Designing a minibinder against YhcF

Our target is YhcF, a DNA-binding transcriptional regulator of the GntR family, from Actinomycetes.

Here is its sequence: MFDGPEPLYVQIAAHVRDLVLAGDLAEEEQVMSTTQFATTYRINPATAAKAFAGLVEEGVLYKRRGLGMFVAPGARERLLGSGREAYFAEVLDPALDQAERLGISTDEVHDYIAGRAALPAGRRENS

And here is the 64-residue minibinder we start from: SNALRFATIAYFFEMVKNGATKEEVLAEYEKIYAAAKTPEDKELVRDGRQMFLMFYHIQQEKNQ

The two are predicted to dock like this:
Amino acid sequence: MFDGPEPLYVQIAAHVRDLVLAGDLAEEEQVMSTTQFATTYRINPATAAKAFAGLVEEGVLYKRRGLGMFVAPGARERLLGSGREAYFAEVLDPALDQAERLGISTDEVHDYIAGRAALPAGRRENS
Amino acid sequence: SNALRFATIAYFFEMVKNGATKEEVLAEYEKIYAAAKTPEDKELVRDGRQMFLMFYHIQQEKNQ
């Protein structure tokens, strides 16, 4: 079930974020308890609790006293913003660092991007 | 009980196995949820939906 290389609580948190991003967990929807989550997926209850605590700290979930855990208002928008920032830091920056190590200049990267966006002259038929 | 929750998950996966879309499963969830007579049963059906969606999303990621 949870068979990726990351710690289990990281994987659980990532899947909950994916459900929120997809709209499958709506803002203000009550989420299953950490006990029910742990029972269903046969994981250590402390691991489920750690994952959910991280989501609360991140502002994706919040507790209502006596009622349980809910998807925070604005959670999806917050995740989209964080996802864009994480994309640059975790995907684009490492790729640009690799380009630098290969001797590919910033100007070369810029020219590649510009050429990629432009339609090559003479390749597209005049319709 | 846990039995209702797991039966709900199994029912939804059987629907998918038989060609149902995610949207069709969620529509069936609405019917089962509305038919549940107690707040307790509604909670178990809701939990089953969330468990199904988690499994469904994990499976889709593995197919990517």
């Amino acid at each position: 079930m949870f068979d990726g290389p990351e710690p289990l609580y990281v994987q659980i948190a990532a899947h909950v974020r994916d459900l929120v991003l997809a709209g499958d967990l709506a803002e203000e929807e009550q989420v299953m308890s950490t006990t029910q989550f742990a029972t269903t997926y046969r994981i250590n209850p402390a691991t489920a609790a750690k994952a959910f605590a991280g989501l609360v700290e991140e502002g994706v979930l919040y507790k209502r006293r006596g009622l349980g855990m809910f998807v925070a208002p604005g959670a999806r928008e917050r995740l989209l913003g964080s996802g864009r920032e994480a994309y640059f830091a975790e995907v684009l920056d490492p790729a640009l660092d690799q380009a630098e190590r290969l001797g590919i200049s910033t100007d070369e990267v810029h020219d590649y991007i510009a050429g990629r966006a432009a339609l090559p002259a003479g390749r597209r038929e005049n319709s | 009980s846990n039995a209702l929750r797991f039966a709900t998950i199994a029912y939804f996966f059987e629907m998918v196995k038989n060609g149902a879309t995610k949207e069709e499963v969620l529509a069936e969830y609405e019917k089962i949820y509305a038919a549940a007579k107690t707040p307790e049963d509604k909670e178990l059906v809701r939990d089953g939906r969330q468990m199904f969606l988690m499994f469904y999303h994990i499976q889709q990621e593995k197919n990517q």

The structures and binding effects that follow, however plausible, are computed predictions and not measurements.

We begin with K22H/R49K/L53Q, which is likely a large setback. In the starting binder, all three positions meet one target loop. K22 forms a salt bridge with the target's D24, L53 rests against that same residue, and R49 hydrogen-bonds to its backbone while pairing with the target's E29. The variant cannot be placed reliably on the target. This acidic loop probably matters, though we can't say which substitution does the damage.

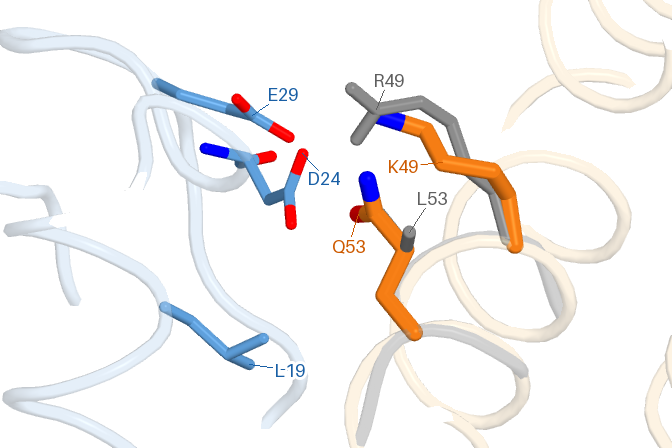
R49K/L53Q on the earlier design's pose, with old side chains in gray, new ones in orange and target residues L19, D24 and E29 in blue. The close-ups each come from a single predicted structure, whose polar contacts are dashed; the text goes by what most predictions agree on, which may be fewer bonds.

In round two, with Q50E/F55I/K62R, the binder is predicted to hold the target far less firmly. The binder's Q50 normally hydrogen-bonds to the target's E29 and the backbone of Q30 and M32. Its F55 lies against the target's M1 and Y41, and its K62 pairs with the target's D3. No dependable complex emerges for the variant. Placing a negative charge beside an acidic residue is one possible cause.

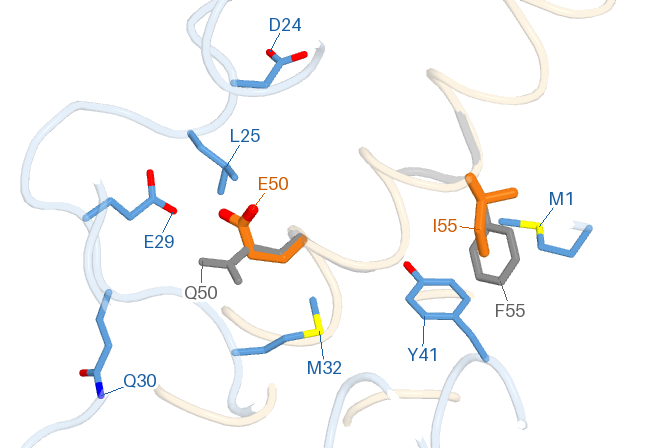
Q50E/F55I on the earlier pose, near target residues M1, E29, Q30, M32 and Y41.

Next, F6L/Q50Y/M54Q appears highly detrimental to predicted binding. Besides Q50, the binder gives up F6, which touches the target's T40, and M54, which nestles among the target's H15, L19, F37 and Y41. A polar glutamine may suit that largely hydrophobic patch poorly, but we have no trustworthy structure and cannot separate the three effects.

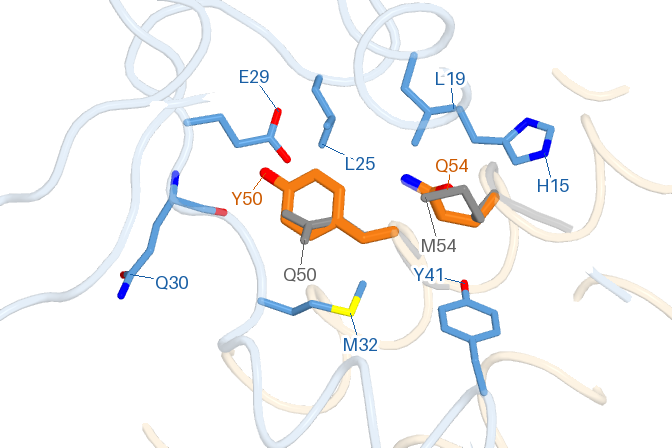
Q50Y/M54Q on the earlier pose, near target residues H15, L19, E29 and Y41.

Round four, Q50S alone, is likely a major setback, and now we can point to one position. The binder's glutamine has an amide that both donates and accepts hydrogen bonds, and it also leans on the target's L25 and V31. With serine, the binder finds no convincing fit. Serine is polar too, but presumably too short to reach the same partners.

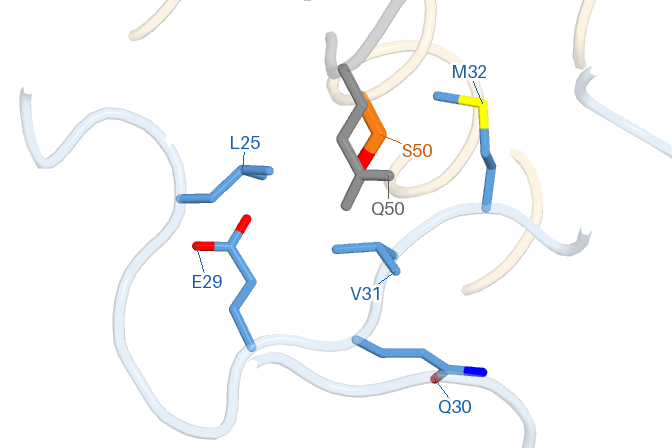
Q50S beside target residues L25, E29, Q30, V31 and M32.

With Q50E, in round five, the binder is expected to grip the target much less firmly, and its placement becomes uncertain. Glutamate has nearly the shape of glutamine, so length is not enough. Its charged end cannot donate a hydrogen bond and probably repels the target's E29. This substitution alone could account for round two.

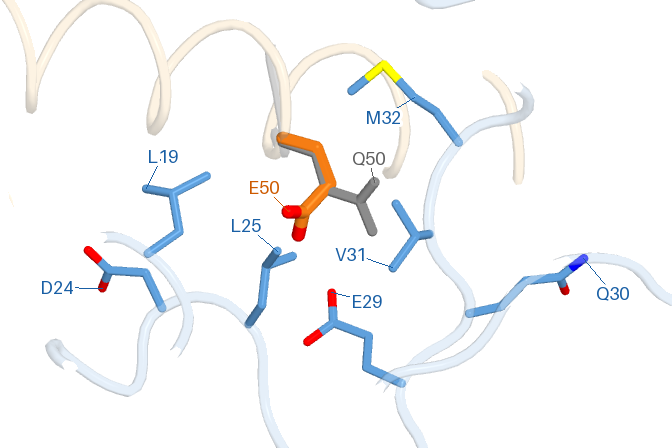
Q50E on the earlier pose, near target residues E29, Q30 and M32.

Round six, Q50V/L53D/M54K, appears very harmful to modelled binding. With no reliable complex, we can only reason from the old contacts. Valine offers no side-chain hydrogen bonds, aspartate would bring a like charge toward the target's D24, and lysine would put a charge in the patch that the binder's M54 fills. Any of these could contribute.

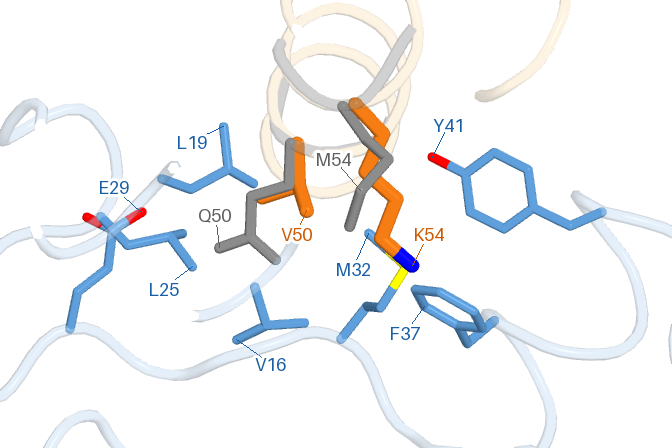
Q50V/M54K on the earlier pose, near target residues L19, E29, F37 and Y41.

In round seven, R5H/M51E/I58F is likely a big step backward. Beforehand, the binder's R5 hydrogen-bonds to the target's T40, its M51 lies against the target's M32 and T40, and its I58 fits against the target's M1, F2 and H15. Afterward, we can't tell where the binder sits. A partly buried glutamate or an oversized phenylalanine might be responsible, but neither is tested alone.

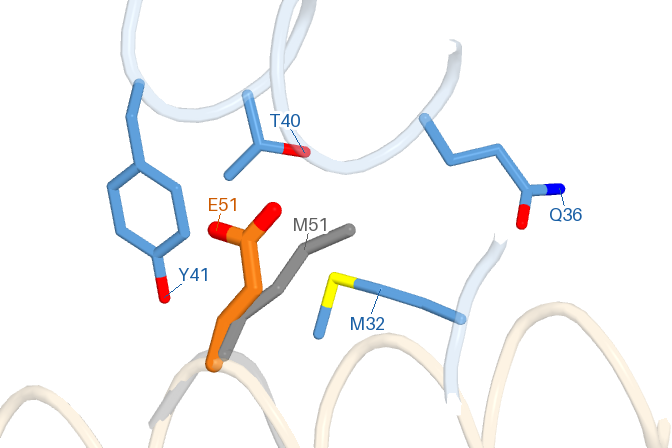
M51E on the earlier pose, near target residues M32, Q36, T40 and Y41.

With Q50N/H57S/E61K, our eighth round, the predicted hold is far weaker, and no clear binding arrangement emerges. Asparagine keeps the amide of the binder's Q50 but is one carbon shorter. Serine replaces a ring that touches the target's L19, and lysine replaces a negative charge near the target's D18. That charge reversal sounds helpful, but if it is, the other changes outweigh it.

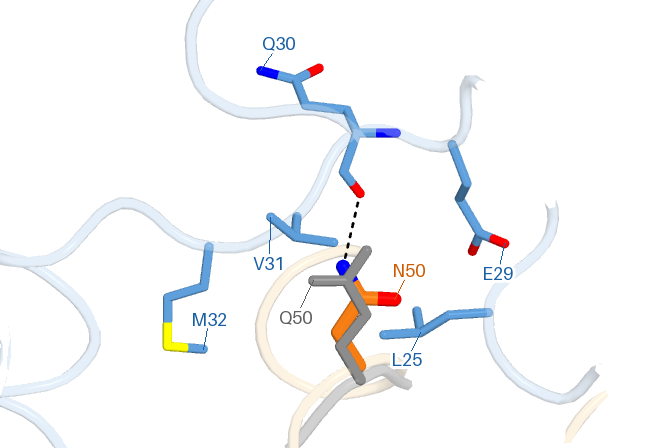
Q50N beside target residues L25, E29, Q30, V31 and M32.

Round nine, F55I, appears inconsequential for predicted binding. Isoleucine touches the target's M1 and Y41, just as phenylalanine does, so an aromatic ring seems unnecessary here. Elsewhere, the binder's H57 gains contact with the target's H15, while its F6 loses the target's T40. The starting design remains the running best.

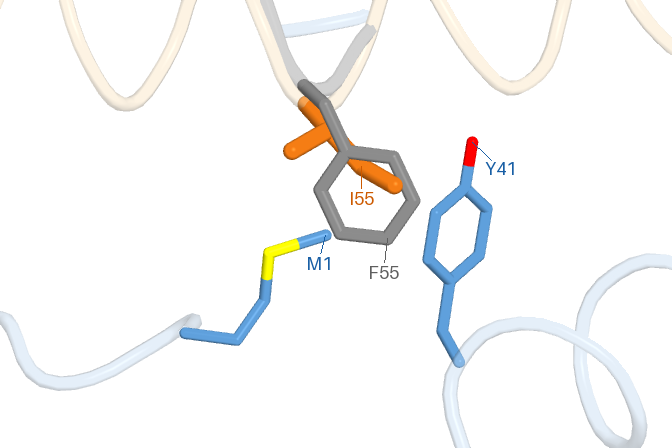
F55I beside target residues M1 and Y41.

In round ten, L44K is likely an improvement. Position 44 is on the binder's third helix, and neither leucine nor lysine keeps steady contact with the target here. A hydrogen bond does appear between the binder's N2 and the target's Q36, but the contacts don't explain how the substitution helps. We carry L44K forward in the new running best.

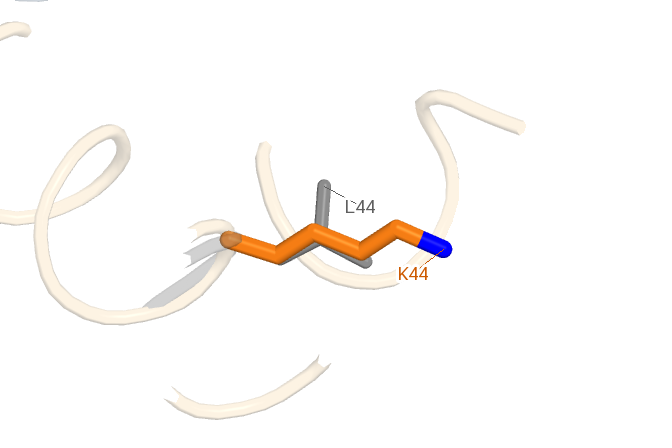
L44K, with no target residue close enough to be drawn.

With R5Y/R49N/I58H added in round eleven, the binder is predicted to hold on much less firmly. In the running best, R5 rests on the target's Q36, R49 ties into the target's D24 and E29, and I58 covers the target's M1, F2 and H15. The variant has no credible docked structure, perhaps because it gives up a salt bridge and hydrophobic packing together.

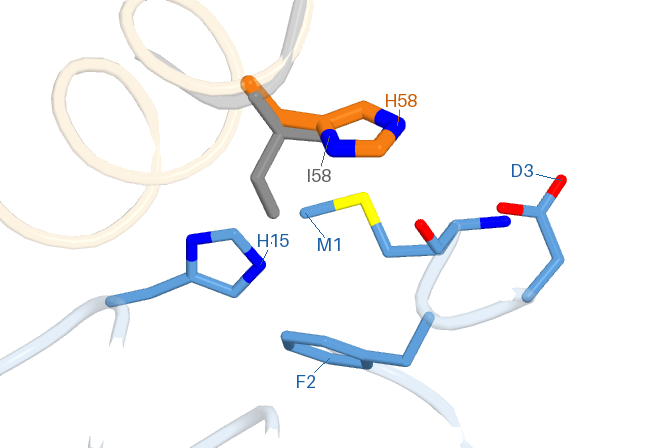
I58H on the earlier pose, near target residues M1, F2, D3 and H15.

Round twelve, R5L, appears to make little difference to computed binding. Leucine lies against the target's Q36 as arginine does, suggesting that the charge is dispensable. The binder's N2 loses its hydrogen bond, while its Q50 and M51 gain packing against the target's M32 and Y41, respectively. We keep the running best as it is.

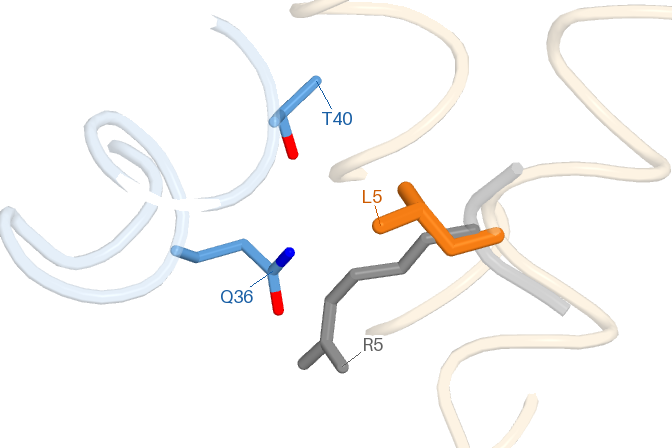
R5L beside target residues Q36 and T40.

In round thirteen, R49T is likely a severe setback, leaving the binder without a well-defined position. This arginine on the third helix reaches both the backbone of the target's D24 and the acidic side chain of its E29. Threonine is short and neutral, and presumably can do neither job. Notice how differently the binder's R5 and R49 respond to replacement.

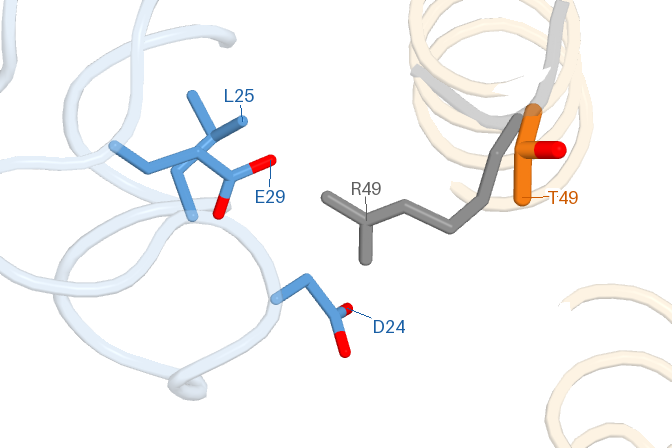
R49T on the earlier pose, near target residues D24, L25 and E29.

Round fourteen returns to Q50E, now alongside L44K, and with it the modelled hold is again far weaker. The binder's glutamine still bonds to the target's E29 and the backbone of Q30 and M32, whereas glutamate yields no reliable complex. The gain at position 44 evidently cannot make up for that amide.

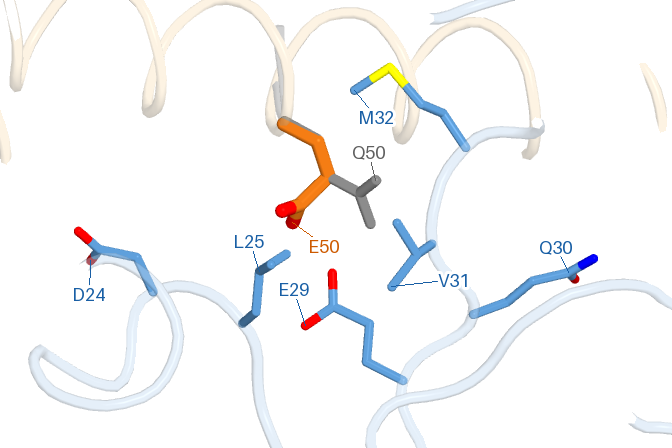
Q50E on the earlier pose, near target residues L25, E29, Q30 and M32.

Round fifteen, I9A/F55I/E61K, appears strongly beneficial to predicted binding. At binder position 61, a like charge near the target's D18 gives way to a salt bridge. The binder's I9 only grazes the target's T40, and alanine makes no lasting contact. Its I55 keeps the target's M1 but loses Y41. Also gone are a backbone hydrogen bond from the binder's M51 to the target's Y41, and contact between its M54 and the target's V16.

The charge reversal is the most plausible explanation, since F55I alone changes little, but no variant isolates it. Remember that E61K is also present in round eight, so a poor combination need not condemn every member. All three substitutions join the running best.

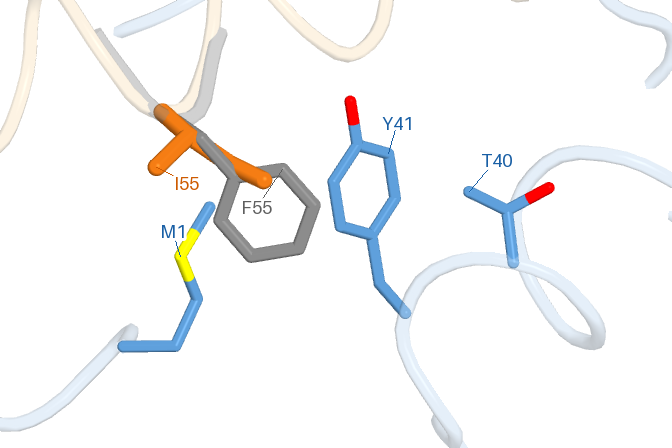
F55I beside target residues M1, T40 and Y41.

In round sixteen, I58K is likely a large setback. You might expect lysine to benefit from the target's nearby D3, yet the variant cannot be docked with any certainty. The binder's isoleucine sits against the target's M1, F2 and H15, a surface that probably prefers a compact hydrophobic side chain to a long, charged one.

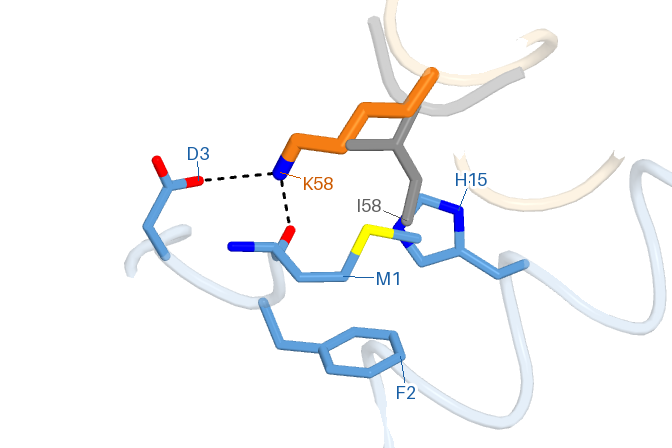
I58K beside target residues M1, F2, D3 and H15.

With R5K/R46K/D47L, in round seventeen, the binder is expected to hold the target less firmly. Its R5 and R46 hydrogen-bond to the target's Q36 and Q30, respectively, whereas K5 makes no steady contact and K46 only brushes its partner. Leucine at 47 keeps contact with the target's M32 and adds Q36. Meanwhile, the binder's N2 and F6 lose the target's Q36 and T40. The added packing seems not to repay these losses, and we leave the set behind.

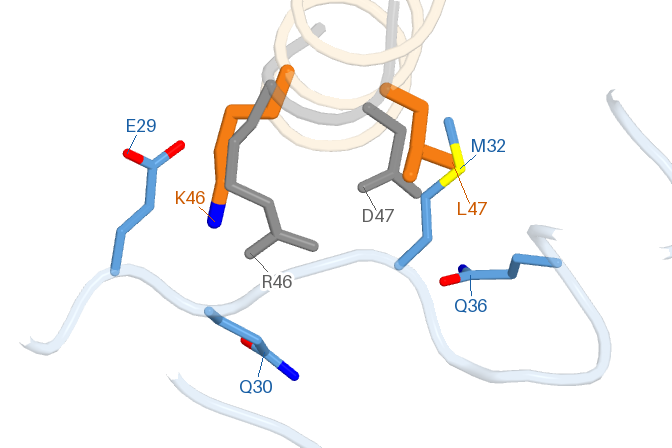
R46K/D47L beside target residues E29, Q30, M32 and Q36.

Round eighteen, H57K, appears very detrimental to computed binding. In the running best, H57 hydrogen-bonds to the target's D18 and lies against both it and the neighboring L19. Lysine could in principle pair with that aspartate, but no dependable complex results. The ring's shape and bonding geometry may matter more here than positive charge.

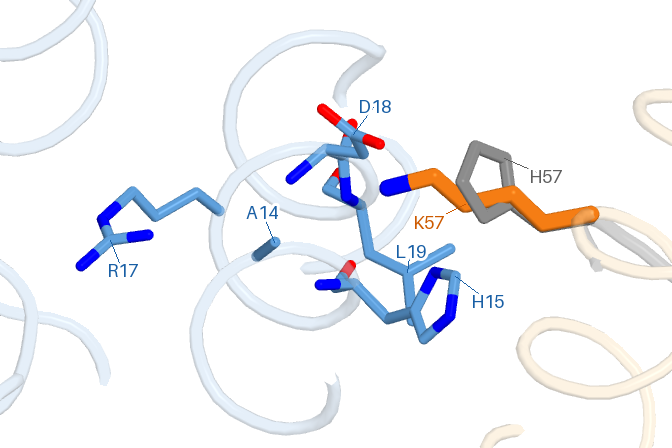
H57K on the earlier pose, near target residues H15, R17, D18 and L19.

In round nineteen, R5L/V16I/A27E is likely an improvement. The binder's L5 keeps packing against the target's Q36 without arginine's hydrogen bond, and its K44 now hydrogen-bonds to that residue. Binder positions 16 and 27, on the first and second helices, make no steady target contact before or after. R5L alone is a wash in an earlier background, so we can't assign the credit. All three are carried forward.

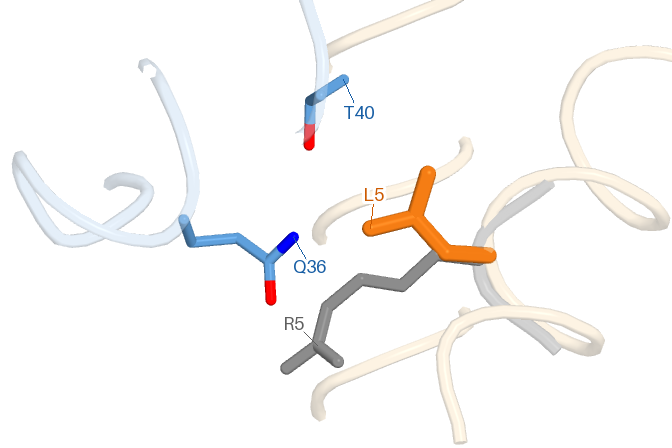
R5L beside target residues Q36 and T40.

That gives us the overall best design, R5L/I9A/V16I/A27E/L44K/F55I/E61K. Its interface is modelled with confidence, and it is predicted to bind far better than the start.

Here is its sequence: SNALLFATAAYFFEMIKNGATKEEVLEEYEKIYAAAKTPEDKEKVRDGRQMFLMIYHIQQKKNQ

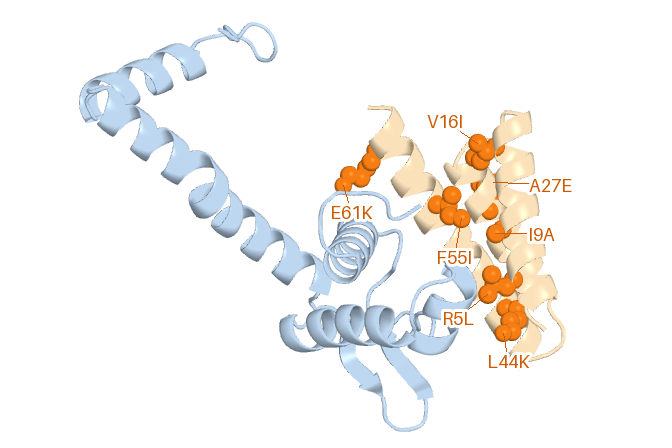
The whole final complex, with the target in pale blue, the binder in pale orange and side chains that differ from the start as orange spheres.

So what does this target want? The predictions favor an interface carried mainly by the binder's third helix. Facing the target's loop from D24 to M32, they favor arginine at 49, for its reach and charge, and glutamine at 50, for an amide at a suitable distance. The binder's K22, R46 and L53 also meet this loop, though none is tested alone.

Farther along that helix, they favor histidine at 57 against the target's D18 and L19, and a compact hydrophobic residue, isoleucine, at 58. Methionines at 51 and 54 and a lysine at 61, opposite the target's D18, also look favorable, although that evidence comes from combined substitutions. There is more freedom at binder position 55, which takes phenylalanine or isoleucine, and at 5, which takes arginine or leucine. At 44, lysine is preferred to leucine.

Above all, the predictions argue against shortening the binder's side chains at 49 or 50, putting an acid at 50, or placing lysine at 57 or 58 simply because an acidic target residue lies nearby.